A phenylalanine on a surface loop is the landmark of this site, an aromatic ring set among threonines and a tyrosine, with charged helices nearby. The target is a DsrE family protein from Bacteroidota, and the binder is a helical miniprotein of 64 residues.

Target sequence: MKNIKLLLLFVLLATSTNLFAQKKQHKIVFQFTNANDTMQQKAFVKQLENLTEYWPKAKYEVVLYNQGIELLMITNTFYLERLTALKNKGVQFLICENTLKNRKLSKDIFVKELVAYIPAGIAEIVEKQEQGWSYIKGGF

Starting binder: SLFDALDDGMTEEEYLREKKKDEEFAKKRAPAIEKYQAKKAAGGNPEEDKEEFKRESARIRAEV

Backbone model:
Amino acid sequence: MKNIKLLLLFVLLATSTNLFAQKKQHKIVFQFTNANDTMQQKAFVKQLENLTEYWPKAKYEVVLYNQGIELLMITNTFYLERLTALKNKGVQFLICENTLKNRKLSKDIFVKELVAYIPAGIAEIVEKQEQGWSYIKGGF
Amino acid sequence: SLFDALDDGMTEEEYLREKKKDEEFAKKRAPAIEKYQAKKAAGGNPEEDKEEFKRESARIRAEV
Repeated sequence: MKNIKLLLLFVLLATSTNLFAQKKQHKIVFQFTNANDTMQQKAFVKQLENLTEYWPKAKYEVVLYNQGIELLMITNTFYLERLTALKNKGVQFLICENTLKNRKLSKDIFVKELVAYIPAGIAEIVEKQEQGWSYIKGGF
Repeated sequence: SLFDALDDGMTEEEYLREKKKDEEFAKKRAPAIEKYQAKKAAGGNPEEDKEEFKRESARIRAEV
């Protein structure tokens, strides 16, 4: 009898934690493709700052491909200090390797400490949406 | 577009002012980019050269 009540309490606690785990954690995947326009860089950085302030515990993934990779190229970024702060708040900046291959670019052109790499930018965006992440086109 | 920036609460005056600051930053940073690229081509120390460039860029950003 005591073991049955303890088992039921454990099952109730386990199901309760599952219900809370199903409660909202915002997960946002950004597409960003136009960092060759510095006003696009500025607008996107501001969007990330606004959202990270509004939802500080949300998950943020930024998928950079085409001209979006210039956001974190050492010589092309306009907002290195602000992007570093965003990385420290948990924003993940992901560089599309297919873009690098197609443009014959080396990884040494990026701010190494701020970036990670994924095989295909478009595929990452699709996979995250299938996993329940919200999609936002970065910048304007 | 400018319209999206305006919808995000930025006035046209703020947009144009920030665009002018970015243009000035690009002009002032161009010599530092040339210096960094020359050091990279000459086989310099990549880590030290990147950090020097980052410091110079930050200094220039603060001036603008």

Every structure here is a model, and every outcome comes from a computed assessment of the interface, with no affinity measured.

The landmark is target F78. In the starting model, the binder's second helix lies against it and reaches target M39 on one side and T75 on the other. The third helix faces target I74, L80 and the charged stretch from D108 to E113. Each step makes one or more swaps in the binder and is compared with the working design, the best so far.

## Step 1: Positions 50 and 58

With K50->R/A58->N, predicted affinity is much higher. Both positions lie on the third helix. Binder K50 rests on target I74 and hydrogen-bonds to the backbone of D108; arginine keeps the I74 contact, though it comes near the like charge of target K112. Binder A58 only grazes target E81, whereas the longer asparagine settles against it. That added contact may help, but the swaps arrive together and neither can take the credit. Both enter the working design.

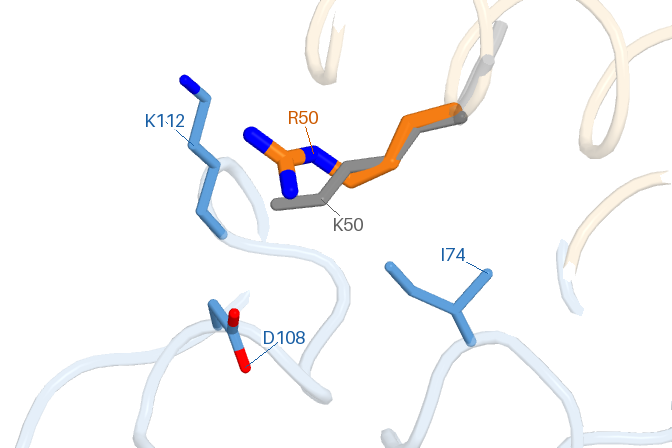
K50->R near target I74, D108 and K112, with the old side chain gray, the new one orange and target residues blue. In every panel, a dashed line is a polar contact in that particular model; the text counts only contacts that most of the models share.

## Step 2: Positions 25 and 36

F25->W/Y36->H is strongly disfavored by the calculation. On the second helix, binder F25 lies against target F78 and Y36 against target T75. The variant has no reliable placement on the target. Tryptophan may be too bulky, or histidine too small and polar to stand in for tyrosine. The original rings stay.

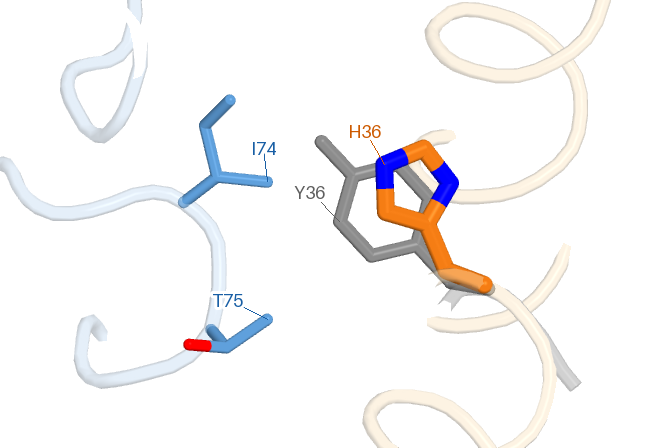
Y36->H beside target I74 and T75, with the variant overlaid on the earlier pose.

## Step 3: Positions 29 and 37

Computed binding goes down sharply with R29->L/Q37->Y. Binder R29, midway along the second helix, hydrogen-bonds to the backbone of target T75 and T77 while leaning on F78. Leucine's side chain cannot make such bonds. Binder Q37 only brushes T75, and tyrosine adds bulk there. No dependable complex emerges, with R29 the likelier cause, and both swaps are dropped.

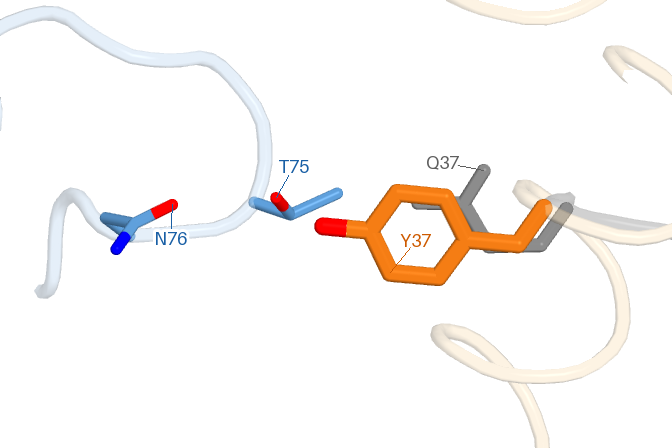
Q37->Y near target T75 and N76, superimposed on the earlier pose.

## Step 4: Positions 7 and 15

D7->W/Y15->A is predicted to impair binding severely. Binder Y15, early in the second helix, covers target M39 and F140, which alanine cannot reach. Tryptophan on the first helix finds no lasting contact in exchange. Binder E18 also loses M39, and D22 its hydrogen bond to target T38, suggesting that this end of the interface loosens. A new bond from binder R61 to the F78 backbone does not compensate, and the pair is discarded.

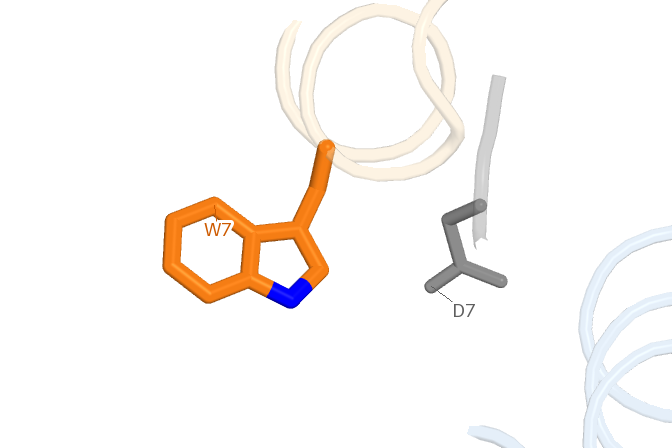
D7->W, with the old binder overlaid on the new pose and no target residue close enough to draw.

## Step 5: Positions 54 and 61

After K54->E/R61->E, predicted affinity is far lower. On the third helix, binder K54 touches target L80 and forms a salt bridge with E113, while R61 skims target F78 and Y79. Glutamate at 54 would turn an attraction into a repulsion, a plausible reason why the model no longer places the binder with confidence, although the second charge reversal may contribute. Neither is kept.

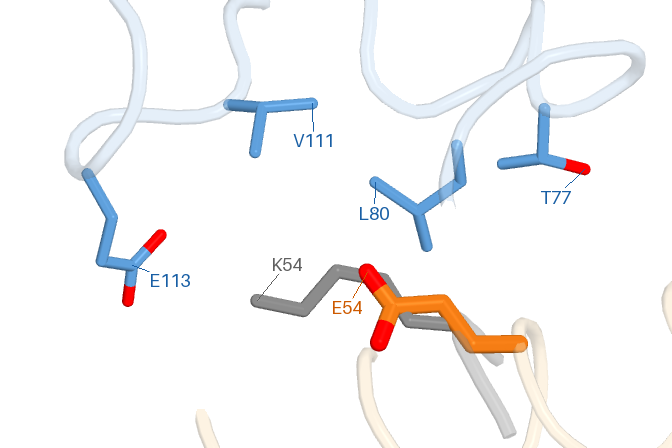
K54->E among target T77, L80, V111 and E113.

## Step 6: Position 45

N45->D leaves computed binding essentially unchanged. This residue sits in the binder loop between the second and third helices, and neither side chain makes a lasting target contact. An extra negative charge seems to be tolerated here, and the working design keeps N45.

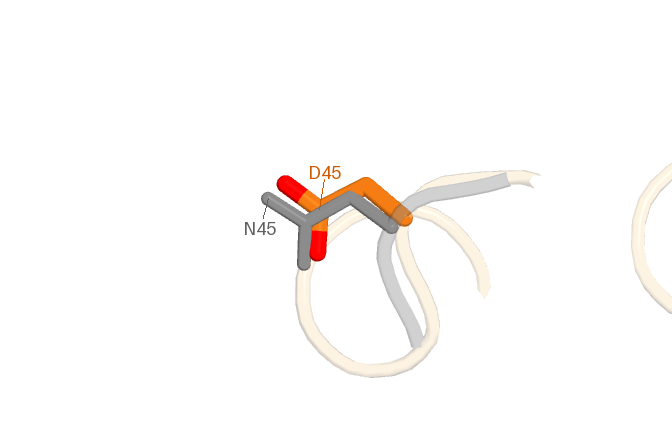
N45->D, with no target residue near enough to show.

## Step 7: Position 22

The calculation strongly disfavors D22->N. Binder D22, on the second helix, hydrogen-bonds to target T38 and Y79 and sits against T38 and F78. Asparagine has nearly the same shape and can also form hydrogen bonds, but carries no charge. The variant yields no trustworthy pose, so the contacts cannot show why so modest a change costs so much in this sequence. D22 stays.

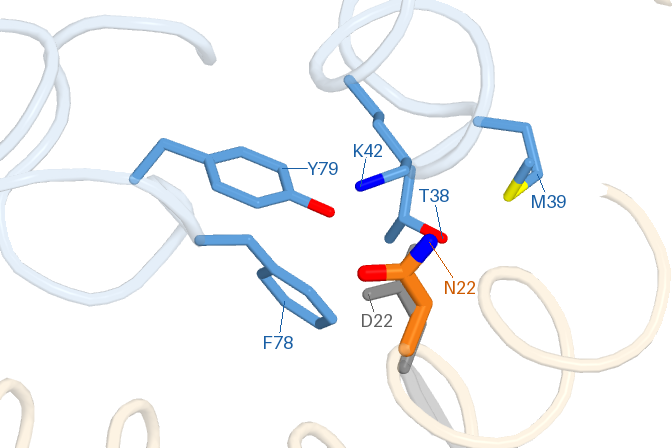
D22->N among target T38, M39, K42, F78 and Y79, overlaid on the earlier pose.

## Step 8: Positions 22 and 29

For D22->T/R29->S, computed binding goes down a long way. The original binder residues hydrogen-bond to the target on either side of F78. Threonine and serine remain polar, but may be too short to reach the same partners. The placement of the binder becomes uncertain, the cost cannot be divided between the swaps, and both are set aside.

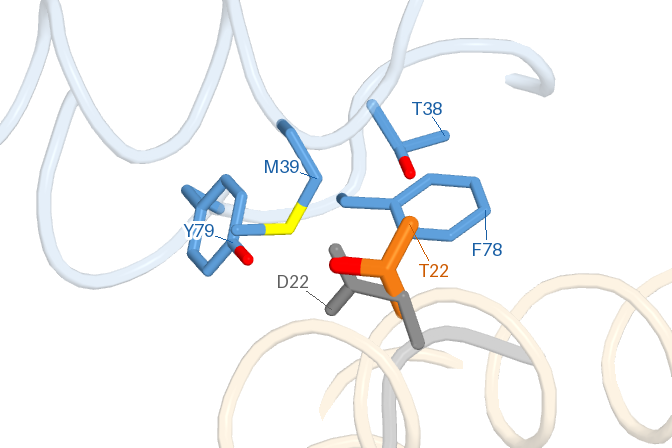
D22->T near target T38, M39, F78 and Y79, superimposed on the earlier pose.

## Step 9: Positions 7 and 18

Predicted affinity holds about level with D7->V/E18->Q. Binder E18, on the second helix, lies against target M39 and K42 and forms a salt bridge with the lysine. Glutamine keeps the packing and substitutes a hydrogen bond, suggesting that reach and polarity matter more here than charge. Valine at 7 has no stable partner on the target. The working design is unchanged.

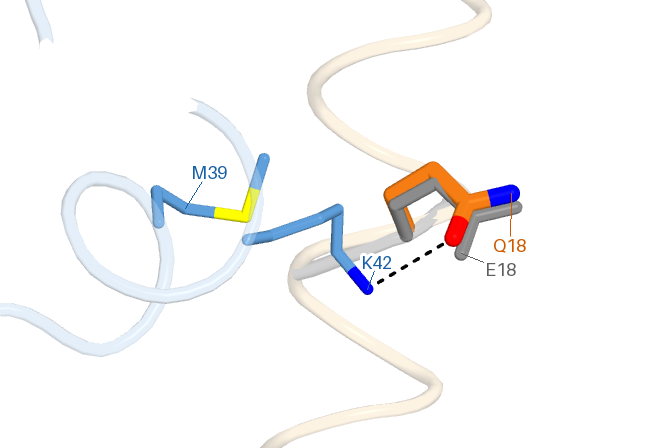
E18->Q against target M39 and K42.

## Step 10: Positions 2 and 47

The calculation is largely indifferent to L2->M/E47->Q. Position 2, on the first helix, has no persistent target contact either way. Binder E47, on the third helix, forms a salt bridge with target K112, which glutamine gives up. Such a bridge at the rim may be worth little, since water competes for both charges. Neither swap is adopted.

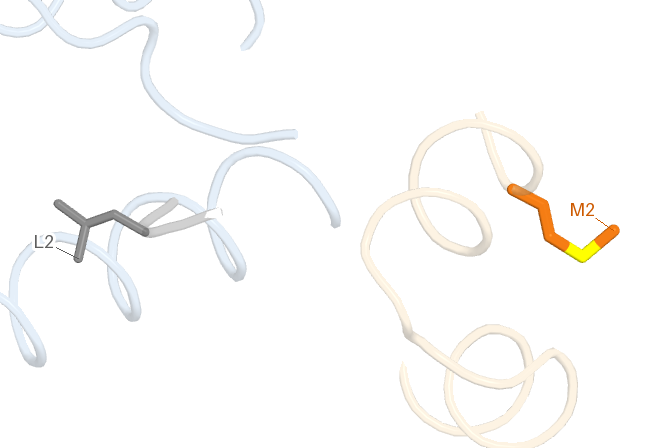
L2->M, with the old binder placed on the new pose and no target residue within drawing range.

## Step 11: Position 58

N58->D is predicted to impair binding greatly. Binder N58 rests against target E81, and aspartate would bring a negative charge to that same spot with little change in shape. No convincing complex is found. Since neutral alanine and asparagine both allow one, repulsion from E81 is the natural inference. N58 remains.

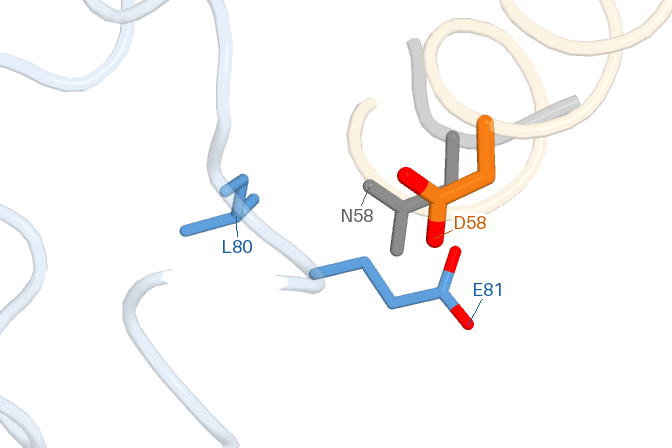
N58->D beside target L80 and E81.

## Step 12: Positions 33 and 53

With I33->M/F53->H, predicted affinity is much lower. Binder I33 on the second helix and F53 on the third both meet target T75, and F53 also covers I74. Methionine is more flexible than isoleucine, and histidine more polar than phenylalanine. Either could disturb this nonpolar cluster or the fit between the two helices. The pose is unreliable, and the pair is rejected.

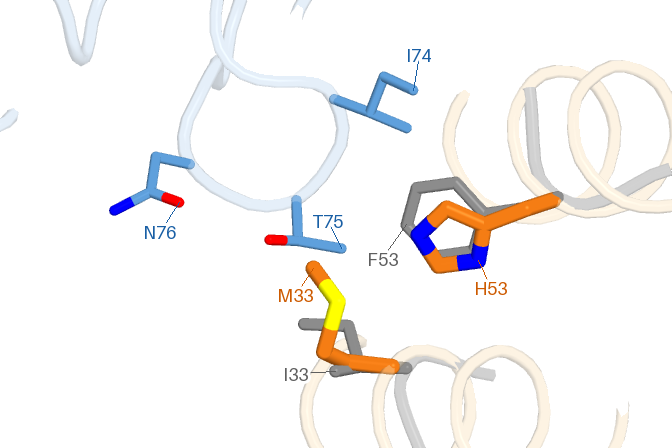
F53->H and I33->M near target I74, T75 and N76, overlaid on the earlier pose.

## Step 13: Position 29

R29->A sends computed binding steeply down. Alanine can neither bond to the backbone of target T75 and T77 nor stretch along F78, and the binder loses its well-defined placement. This swap stands alone, so it shows the model's dependence on the arginine, which could also account for steps 3 and 8. R29 is retained.

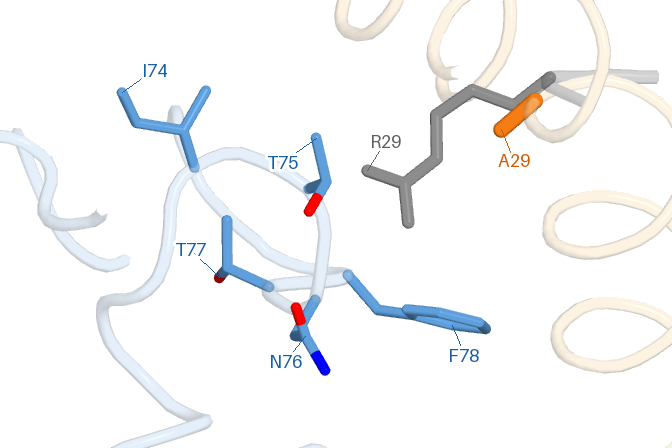
R29->A facing the target loop from I74 to F78, superimposed on the earlier pose.

## Step 14: Position 1

S1->G is favored by the calculation. Serine at the binder's N-terminus has no lasting target contact, and glycine comes only lightly against target D37 and F140. A more flexible chain end might settle more easily, but such faint contacts do not really explain the gain. G1 joins R50 and N58 in the working design.

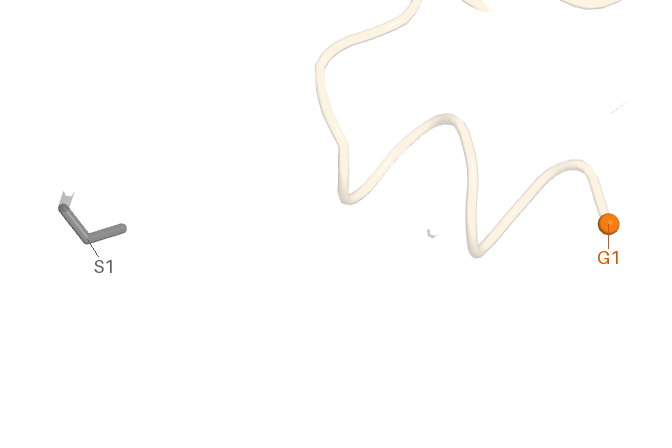
S1->G, with the old binder overlaid on the new pose and no target residue close enough to draw.

## Step 15: Positions 29 and 54

Predicted affinity is far lower for R29->M/K54->R. Methionine offers length but cannot reproduce the arginine's hydrogen bonds to the target loop. Binder K54 now touches target I74 as well as L80 and E113, and arginine would keep its charge in a bulkier form. The model finds no secure pose. Losing R29 could be explanation enough, so arginine at 54 cannot be judged separately. Both swaps are dropped.

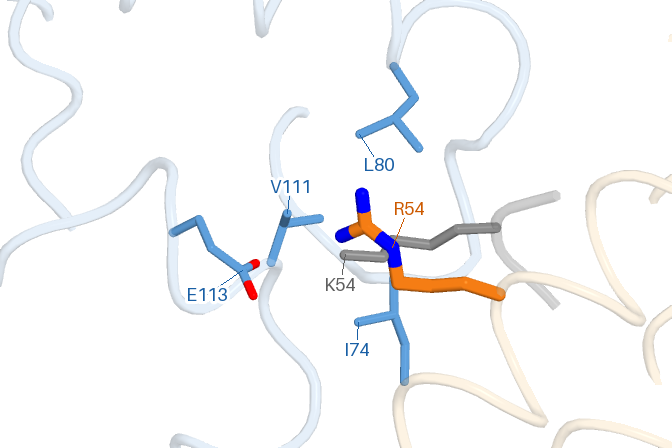
K54->R among target I74, L80, V111 and E113.

## Step 16: Positions 37 and 54

Q37->L/K54->L is predicted to impair binding. Leucine at 54 still meets target L80, but loses I74 and the salt bridge to E113. Binder R50 takes over that bridge while giving up its hydrogen bonds to the backbone of target D108 and F110. Leucine at 37 loses a faint touch on T75. Lysine seems to suit 54 because it offers both a nonpolar stem and a charged tip, though the swaps are not separated. Q37 and K54 stay.

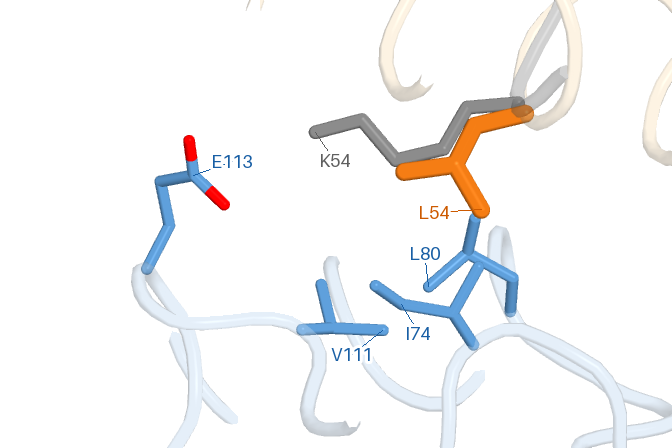
K54->L near target I74, L80, V111 and E113.

## Step 17: Position 26

Computed binding goes down heavily with A26->P. Binder A26 lightly touches target F78, and proline actually presses closer, while binder R61 gains a bond to the F78 backbone. However, binder Y15 loses target M39, and E18 stops packing against M39 and K42. Proline lacks the backbone NH that a helix needs, so it may bend the second helix and lift its early turns away. Alanine is kept.

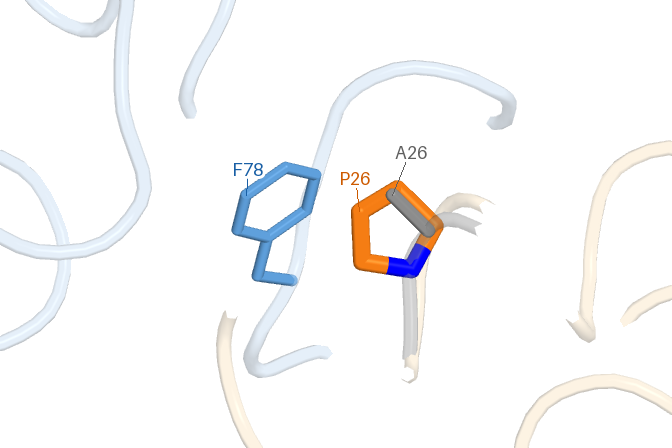
A26->P against target F78.

## Step 18: Position 26

A26->L is strongly disfavored by the calculation. Leucine suits a helix well, yet the variant has no dependable pose. The gap beside target F78 probably has room for little more than alanine's methyl group, and crowding may have contributed with proline too. A26 stays in the working design.

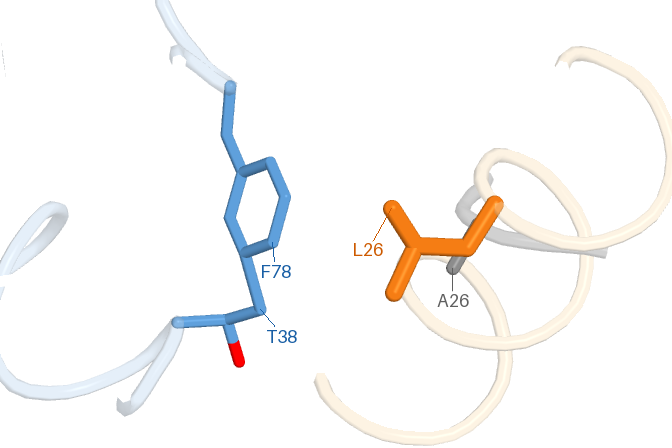
A26->L near target T38 and F78.

## Step 19: Positions 7 and 22

D7->K/D22->N is predicted to improve binding. Binder N22 keeps the hydrogen bonds to target T38 and Y79 and the packing on T38 and F78, but loses the salt bridge that D22 makes with K42 in the working design. K7 has no persistent target contact. Binder R61 gains a bond to the F78 backbone, while E18 loses its bridge to K42 and R50 its bond to target F110.

The same D22->N swap fared very badly in step 7, when G1 and K7 were absent. Its effect appears to depend on the surrounding sequence, in a way the contacts do not explain. Both swaps are carried forward.

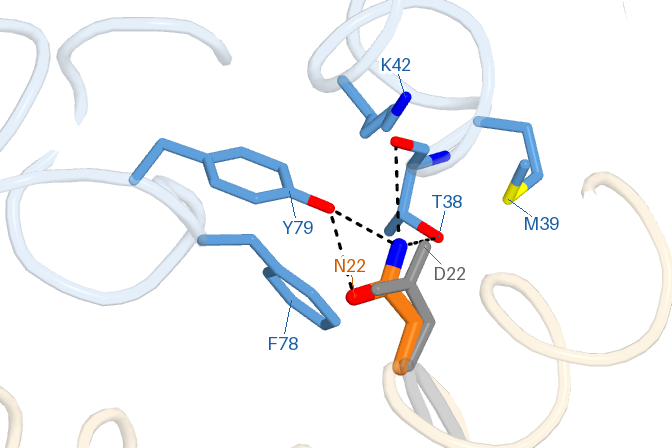
D22->N among target T38, M39, K42, F78 and Y79.

## The design and its target

The best design overall comes from step 19 and carries S1->G/D7->K/D22->N/K50->R/A58->N. Its modelled interface is confident, and its predicted affinity is much higher than that of the starting binder.

Final binder: GLFDALKDGMTEEEYLREKKKNEEFAKKRAPAIEKYQAKKAAGGNPEEDREEFKRESNRIRAEV

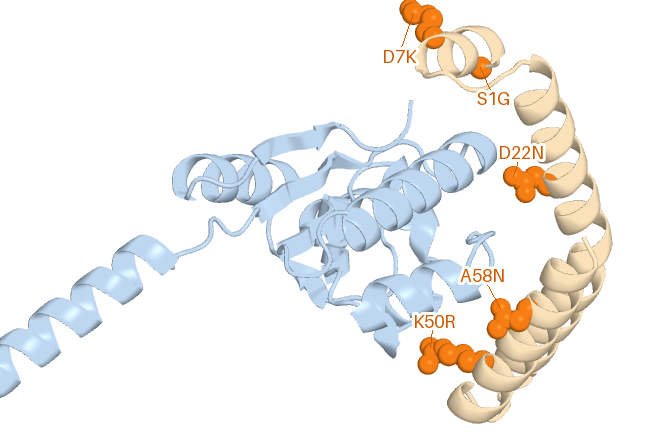
The whole final complex, with the target pale blue, the binder pale orange and side chains that differ from the start as orange spheres.

The predictions favor a binder that surrounds target F78 with an intact helix. That means arginine at 29 to bond to the loop backbone, a small alanine at 26, and a compact hydrogen-bonding residue at 22 for target T38 and Y79, either aspartate or asparagine depending on context. On evidence from paired swaps only, they also favor keeping binder F25 against F78, Y15 against M39, and I33, Y36 and F53 around target I74 and T75.

On the third helix, the calculation favors lysine at 54 facing target L80 and E113, and arginine at 50 together with neutral asparagine at 58. Glycine is preferred to serine at the N-terminus, while the charges at 18, 45 and 47 seem to matter little. The predictions argue against acidic side chains facing target E81 or E113, proline or bulk at 26, and giving up the arginine at 29.